# Tuning a nanobody against a Listeria rhodanese-like protein

The starting design is a 125-residue nanobody (VHH) that sits against a largely helical patch of its target, a rhodanese-like protein from Listeria.

Target: MYPTITNEELEAALAEQPQIVLDVRETADFDEAHIDGAVNIPINELAAKYEQLDRTKPIYVICYLGGRSQIASDFLQTQGYQVTNVSGGMNNWQSETTSS

Starting design: EVQLVESGGGLVQPGGSLRLSCAASGFTFSDYVMSWVRQAPGKGLEWVATITPDGDKTYYVDSVKGRFTISRDNAKKSLYLQMNSLRAEDTAVYYCARFPSAGDGYGDGGDELHRGQGTLVTVSS

Co-folded model of the target and the binder:
Amino acid sequence: MYPTITNEELEAALAEQPQIVLDVRETADFDEAHIDGAVNIPINELAAKYEQLDRTKPIYVICYLGGRSQIASDFLQTQGYQVTNVSGGMNNWQSETTSS
Amino acid sequence: EVQLVESGGGLVQPGGSLRLSCAASGFTFSDYVMSWVRQAPGKGLEWVATITPDGDKTYYVDSVKGRFTISRDNAKKSLYLQMNSLRAEDTAVYYCARFPSAGDGYGDGGDELHRGQGTLVTVSS
Repeated sequence: MYPTITNEELEAALAEQPQIVLDVRETADFDEAHIDGAVNIPINELAAKYEQLDRTKPIYVICYLGGRSQIASDFLQTQGYQVTNVSGGMNNWQSETTSS
Repeated sequence: EVQLVESGGGLVQPGGSLRLSCAASGFTFSDYVMSWVRQAPGKGLEWVATITPDGDKTYYVDSVKGRFTISRDNAKKSLYLQMNSLRAEDTAVYYCARFPSAGDGYGDGGDELHRGQGTLVTVSS
């Protein structure tokens, strides 16, 4: 079982030190606005591409509303990753974002 | 329009087997990762299994490994779940699932999951 946190808790974690944030939204949505430094792997591509993620560090998983990120977190935990689901999603993200 | 129709559920005794089917339409089925998810009474969705577009990799939640097999037939646009050695805790509505993609026009996370109506699997003595 992995933890679930709020957007505010993720903001606090990012303020303390660098964190790996995995954004499982579609790339077009990611490119429009995302948490600076986040890695984008759309949920439909995750099963093919997840091995590039660092297994040695916690990964915070986010999507738009929290549904995709929960499923992605279930999957990644089964593959041995240390994951935390971010339930608020980018829909409710109040801090700075960047574009790509 | 994306449509997914699950079938093959039913009442089965512990230790029994069922094969679920999912008929897909409205999208290029062979381009998508497909999954089975389930919802037990009073609980949230649980991921069960995932299969890659060409079928070369499969993944399972630990509780079903060795008992369930996900497969697909891209020519028939069909997804399957063979369920063996069924247990009472496998009782749930099972859904065939596809996640939204850029081709679906989702920019803001409308529907988080494309799924059908589900098919009920009841494992009971």

Numbering runs sequentially along each chain, with no antibody scheme. In the binder's CDR3, F99 rests against target I43, R68 and I71, while E112 forms a salt bridge with target R68. Backbone hydrogen bonds tie this loop to target N44 and E26. Y59 in CDR2 lies against target A47, Y50, F75 and Q79, and V33 in CDR1 meets target N44. The framework joins in through L45 and W47, along the target stretch from Q70 to T78.

All structures and outcomes here reflect a computational model's view of the interface, and none is a laboratory measurement. Each step makes a substitution in the binder, working from the best design so far.

## 1. S101→T

What does adding a methyl group with S101→T do in CDR3?

Result: The ranking is about the same. Serine and threonine both only graze target E26 and N44, so the methyl appears to have little to engage. Binder V33 loses contact with target N44 at no evident cost. The starting design stays.

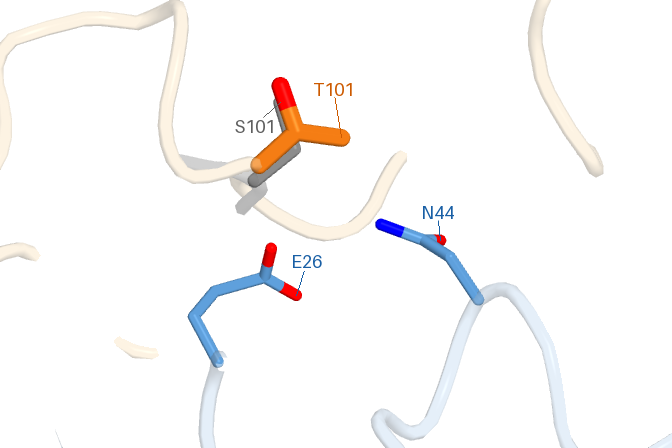
S101→T beside target E26 and N44, with the old side chain gray, the new one orange and target residues blue. Dashes in these pictures mark polar contacts in a single prediction; the description keeps to bonds found in a majority of the models.

## 2. F99→Q

How does the design respond to F99→Q in CDR3?

Result: Predicted affinity is far lower. Phenylalanine lies against target I43, R68 and I71, whereas the glutamine variant cannot be placed with confidence. A polar amide is probably a poor partner for the isoleucines. F99 is retained.

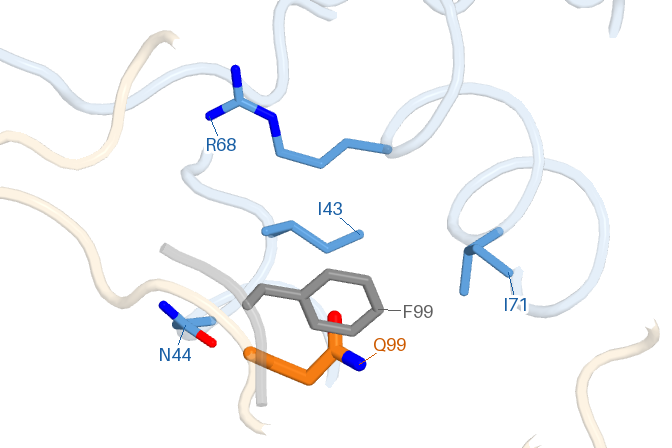
F99→Q, with the variant overlaid on the earlier pose, near target I43, N44, R68 and I71.

## 3. F99→W

What about F99→W at the same position?

Result: This is a predicted gain, and W99 is carried forward. Tryptophan keeps target I43 and I71, leaves R68 and the backbone bond to N44, and reaches F75. Its larger ring plausibly covers more of this hydrophobic patch.

The whole binder also shifts. In CDR2, T50 meets target F75, T52 meets target A47, and K57 hydrogen-bonds to the backbone of target A48. Binder L45, P100 and A102 lose their backbone hydrogen bonds to the target, so the gain may reflect the new seating as well as the ring.

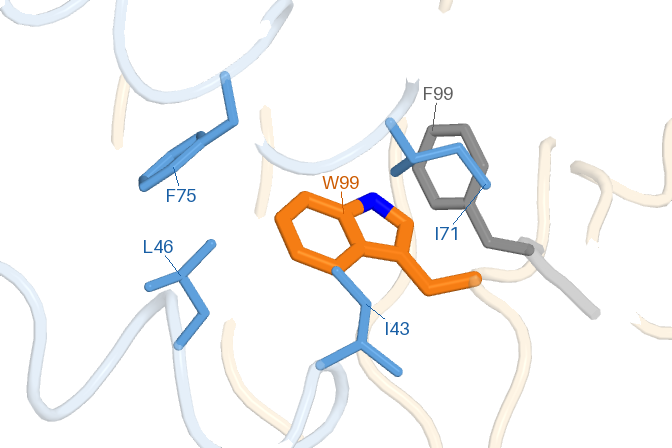
F99→W, with the old binder overlaid on the new pose, near target I43, L46, I71 and F75.

## 4. P100→V

What follows from P100→V, next along CDR3?

Result: The variant ranks far lower and is dropped. In the shifted pose, proline nestles against target I43, R68 and I71; with valine, no reliable pose emerges. Since valine is also small and nonpolar, proline's ring shape or its restraint on the backbone may be what counts.

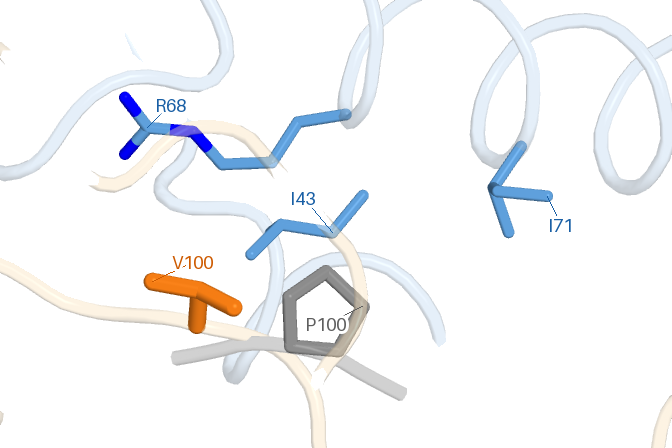
P100→V with target I43, R68 and I71.

## 5. P100→L

How does a longer side chain, P100→L, compare with proline?

Result: It brings a large predicted loss. Proline's fit against target I43, R68 and I71 again gives way to an uncertain placement. Hydrophobic bulk seems unable to stand in for the ring, and P100 stays.

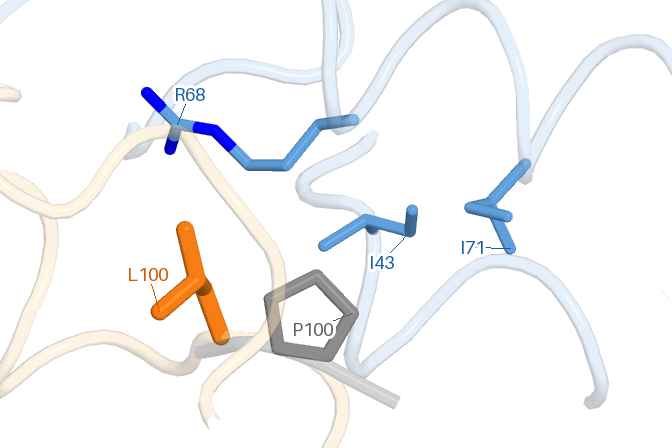
P100→L with target I43, R68 and I71.

## 6. A102→S

What happens when A102→S adds a hydroxyl to CDR3?

Result: Predicted affinity is essentially unchanged. Serine keeps alanine's contact with target E26 and adds a hydrogen bond to target N44. That bond may only repay the cost of taking both groups away from water. A102 remains.

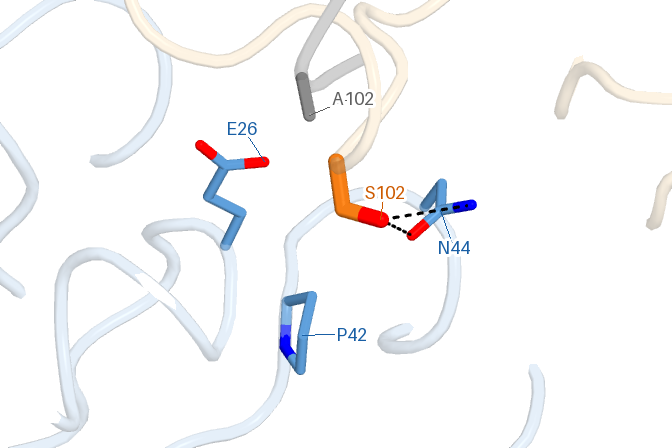
A102→S with target E26, P42 and N44.

## 7. T52→V

Does exchanging a hydroxyl for a methyl, T52→V, matter in CDR2?

Result: The two designs rank about level, so T52 is kept. Threonine touches target A47, and the similarly shaped valine touches both A47 and A48. Either compact side chain seems to suit these alanines, with no need for the hydroxyl.

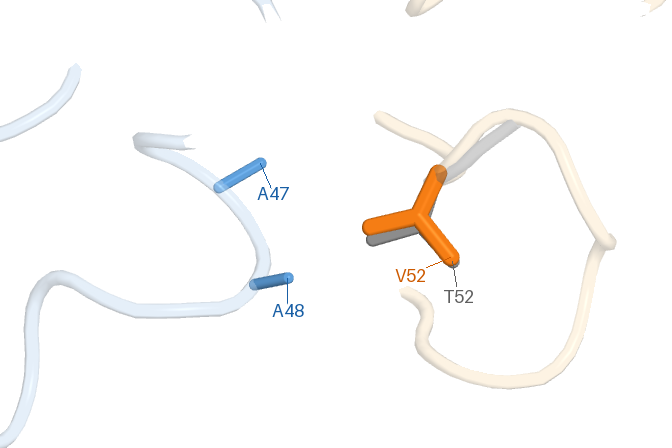
T52→V with target A47 and A48.

## 8. D111→A

What is the effect of removing a CDR3 charge with D111→A?

Result: There is no clear predicted change. Aspartate sits against target G67 and forms a salt bridge with target R68, while alanine keeps only the G67 contact. The bridge apparently adds little on balance, as is common when water competes for charged groups. The substitution is not adopted.

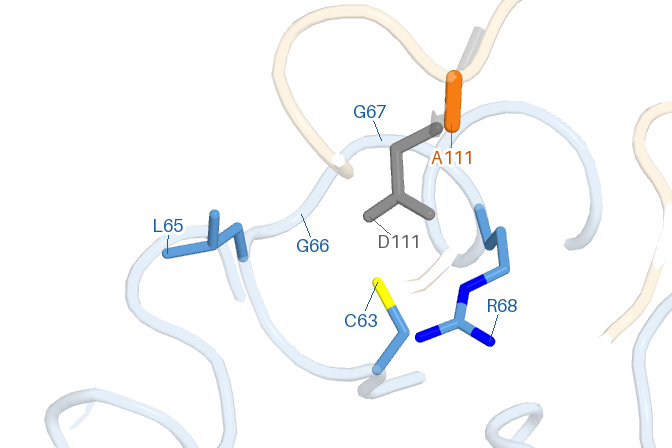
D111→A with target C63, L65, G66, G67 and R68.

## 9. T50→M

How does T50→M fare in CDR2?

Result: It ranks lower, and T50 stays. Threonine touches target F75, but the methionine variant has no dependable pose. Methionine often pairs well with aromatic rings, so a lack of room is one possible explanation, though there are no new contacts to confirm it.

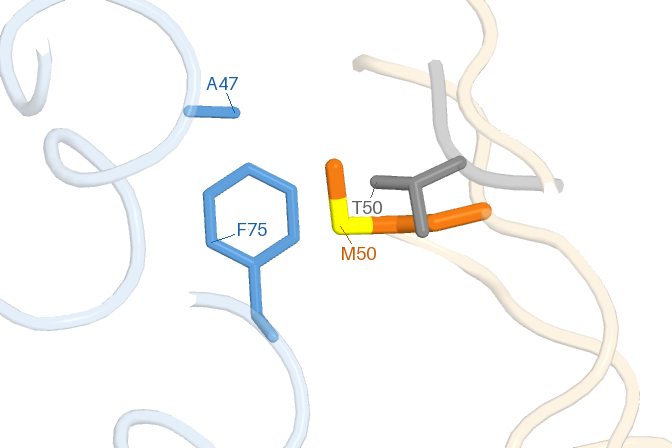
T50→M with target A47 and F75.

## 10. T52→K

What does a positive charge, T52→K, do in CDR2?

Result: A large predicted loss follows, leaving T52 in place. Threonine rests on target A47, whereas the lysine variant's position is unresolved. Given that valine is tolerated, lysine's length or charge probably fits badly against this small nonpolar surface.

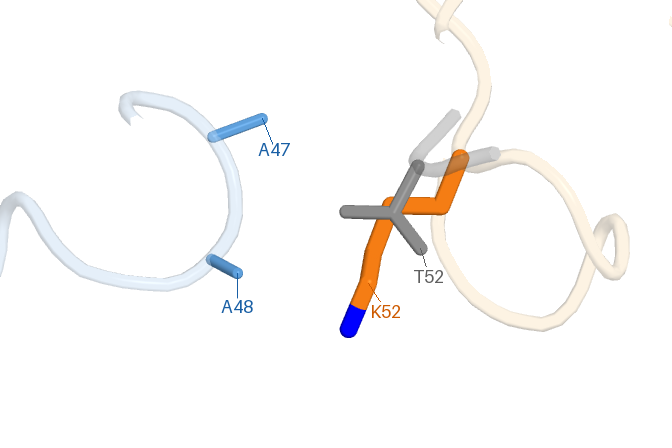
T52→K with target A47 and A48.

## 11. Y59→F

What comes of removing a CDR2 hydroxyl with Y59→F?

Result: Predicted affinity is higher, and F59 joins W99 in the best design so far. The ring still lies against target A47, Y50, F75 and Q79. Tyrosine's hydrogen bond to the target A47 backbone disappears, as does the contact between binder T50 and target F75. These losses do not explain the gain; perhaps burying the hydroxyl costs more than its bond returns.

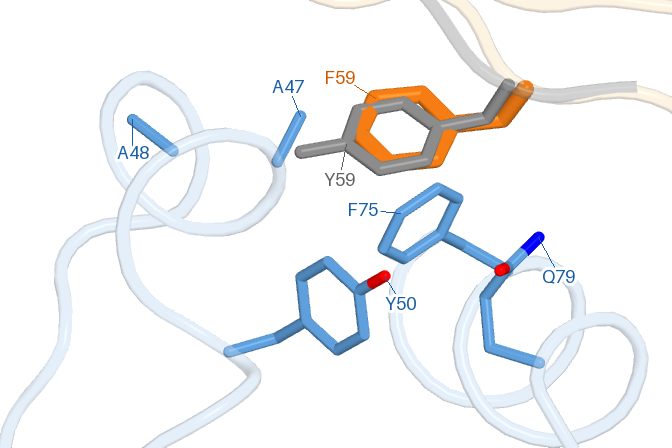
Y59→F with target A47, A48, Y50, F75 and Q79.

## 12. V33→I

How does lengthening a CDR1 side chain with V33→I affect the design?

Result: The ranking hardly moves. Valine only brushes target N44 at this stage, and isoleucine makes fuller contact. Extra hydrocarbon against a polar amide probably offers little, and V33 is retained.

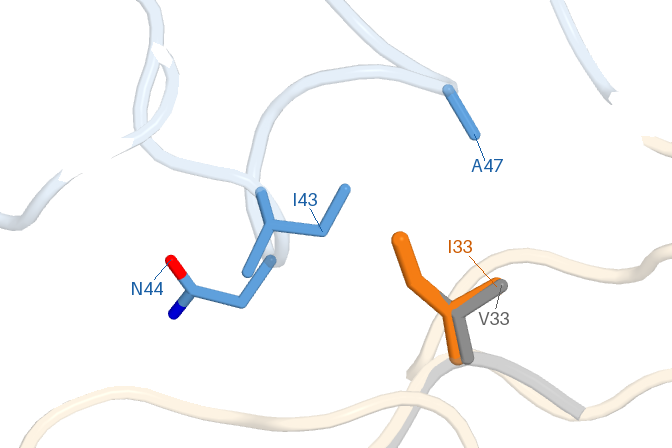
V33→I with target I43, N44 and A47.

## 13. D111→S

What does D111→S do in CDR3?

Result: The predicted gain is large, and S111 is carried forward. In the preceding design, aspartate hydrogen-bonds to the backbone of target G67 and R68 and forms a salt bridge with R68. Serine gives up those bonds, stays against G67, and both touches and hydrogen-bonds to target Q70. Elsewhere, binder V33 reaches target A47, and binder P100 regains its backbone bond to target N44.

Alanine also removes the charge yet makes no difference in step 8, which points to serine's hydroxyl as the useful feature. That comparison is imperfect, because step 8 comes before Y59→F.

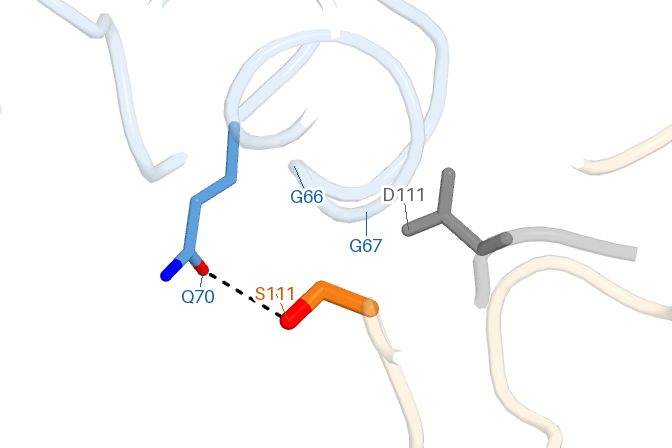
D111→S, with the old binder overlaid on the new pose, near target G66, G67 and Q70.

## 14. W99→F

With F59 and S111 present, what happens when W99→F restores the original residue?

Result: The design ranks far lower, so W99 stays. Phenylalanine holds target I43 and I71 and makes a backbone bond to N44, but misses F75. The pose shifts: framework L45 and W47 recover contacts from the start, while binder V33 parts from target N44 and A47. Together with step 3, this suggests that tryptophan helps set how the whole nanobody sits.

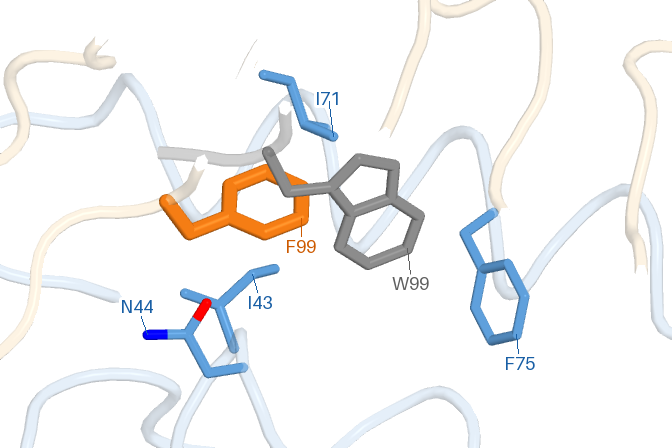
W99→F with target I43, N44, I71 and F75.

## 15. S111→P

How does a further CDR3 proline, S111→P, change things?

Result: Predicted affinity falls sharply, and S111 is kept. Serine engages target G67 and Q70, but proline makes no consistent target contact. Binder V33 loses its bond to target N44 and its contact with A47, and binder W47 trades target T78 for I71 and D74. Proline cannot donate a hydrogen bond and may also bend the loop away.

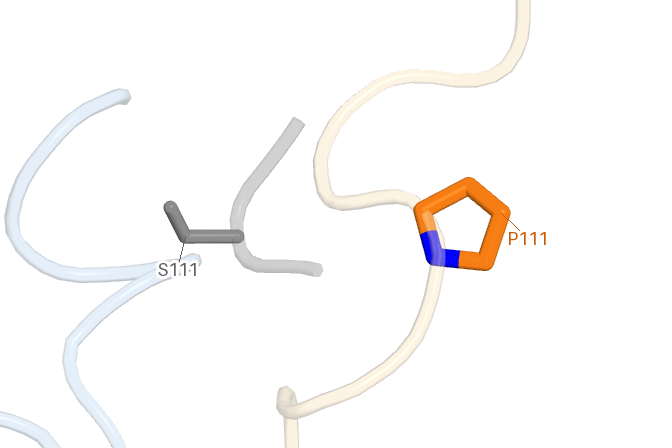
S111→P, with the old binder overlaid on the new pose.

## 16. K57→H

What is the outcome of K57→H in CDR2?

Result: It is a large predicted loss. Lysine hydrogen-bonds to the backbone of target A48 and forms a salt bridge with target E51; the histidine variant yields no trustworthy pose. Being shorter and mostly uncharged at neutral pH, histidine probably cannot reproduce those interactions. K57 remains.

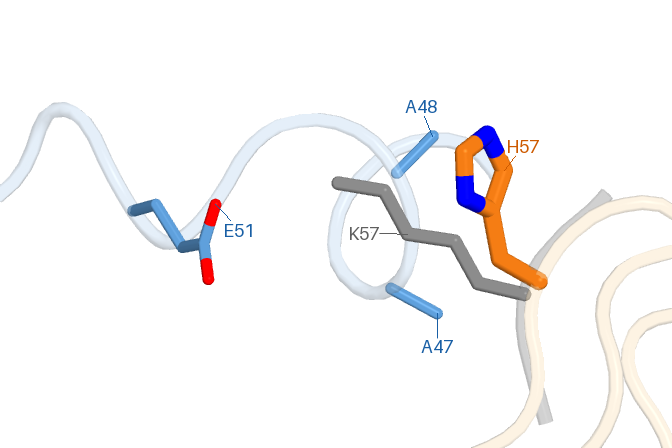
K57→H with target A47, A48 and E51.

## 17. F59→L

How does an aliphatic side chain, F59→L, compare with the CDR2 ring?

Result: The variant ranks much lower, and F59 stays. Leucine touches the same target residues, A47, Y50, F75 and Q79. However, binder V33 and P100 lose their backbone bonds to target N44, and binder K57 loses its bond to target A48. A broad, flat ring may fill this site in a way that keeps the rest of the interface aligned.

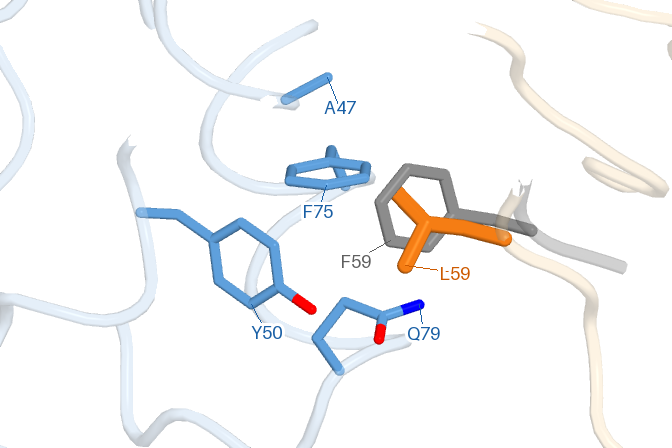
F59→L with target A47, Y50, F75 and Q79.

## 18. P100→L

What does P100→L do now that the binder carries F59 and S111?

Result: Predicted affinity is again far lower. Proline now lies against target R68 and I71 and makes a backbone bond to target N44, while the leucine variant cannot be reliably positioned. The apparent need for proline's shape persists, and P100 is kept.

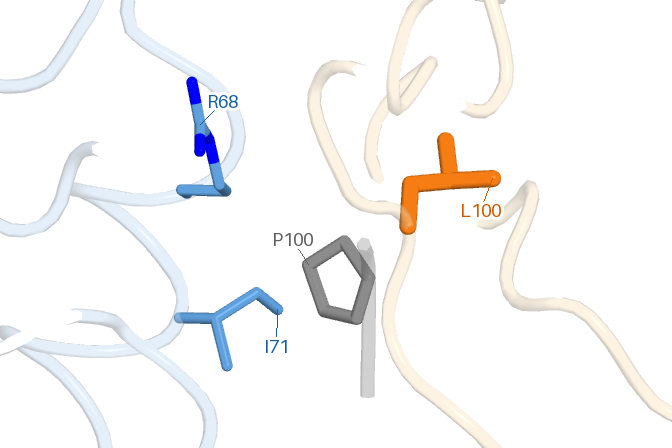
P100→L, with the variant overlaid on the earlier pose, near target R68 and I71.

## The final design

The best design overall comes from step 13 and carries Y59→F/F99→W/D111→S. It ranks far higher than the start, and its interface is predicted with confidence.

Final design: EVQLVESGGGLVQPGGSLRLSCAASGFTFSDYVMSWVRQAPGKGLEWVATITPDGDKTFYVDSVKGRFTISRDNAKKSLYLQMNSLRAEDTAVYYCARWPSAGDGYGDGGSELHRGQGTLVTVSS

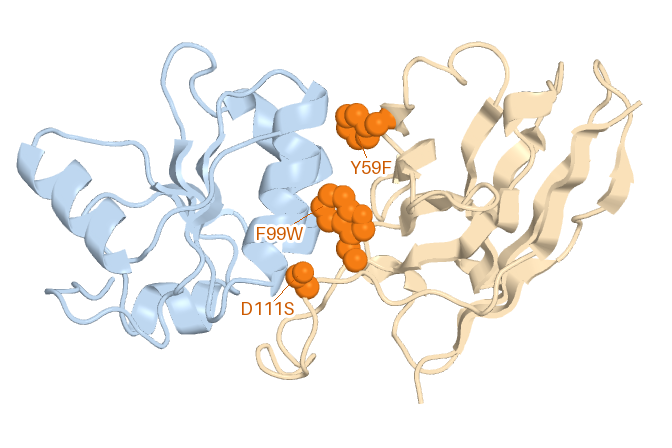
The final complex, with the target pale blue, the binder pale orange and the side chains changed by Y59→F/F99→W/D111→S as orange spheres.

## What this target wants from a binder

The predictions favor an aromatic core around target F75. Binder W99 spans target I43, I71 and F75, while binder F59 covers target A47, Y50, F75 and Q79. Position 99 does best with the large indole and position 59 with a ring that has no hydroxyl. Proline is preferred at 100, probably to shape CDR3.

Around that core, the predictions favor specific polar partners: the long, positive K57 for target E51 and the A48 backbone, and the small, neutral S111 for target Q70. Backbone bonds from binder V33 and P100 hold target N44. Binder W47, Y106 and L113 also touch the target, but their preferences are untested.

The modelled losses argue against shrinking the rings at binder positions 59 and 99, putting valine or leucine at 100, histidine at 57 or proline at 111, and replacing the compact residues at 50 and 52 with methionine and lysine, respectively. Small additions at 33, 101 and 102 leave predicted affinity about level, so an extra contact or hydrogen bond is not by itself a reason to expect a gain.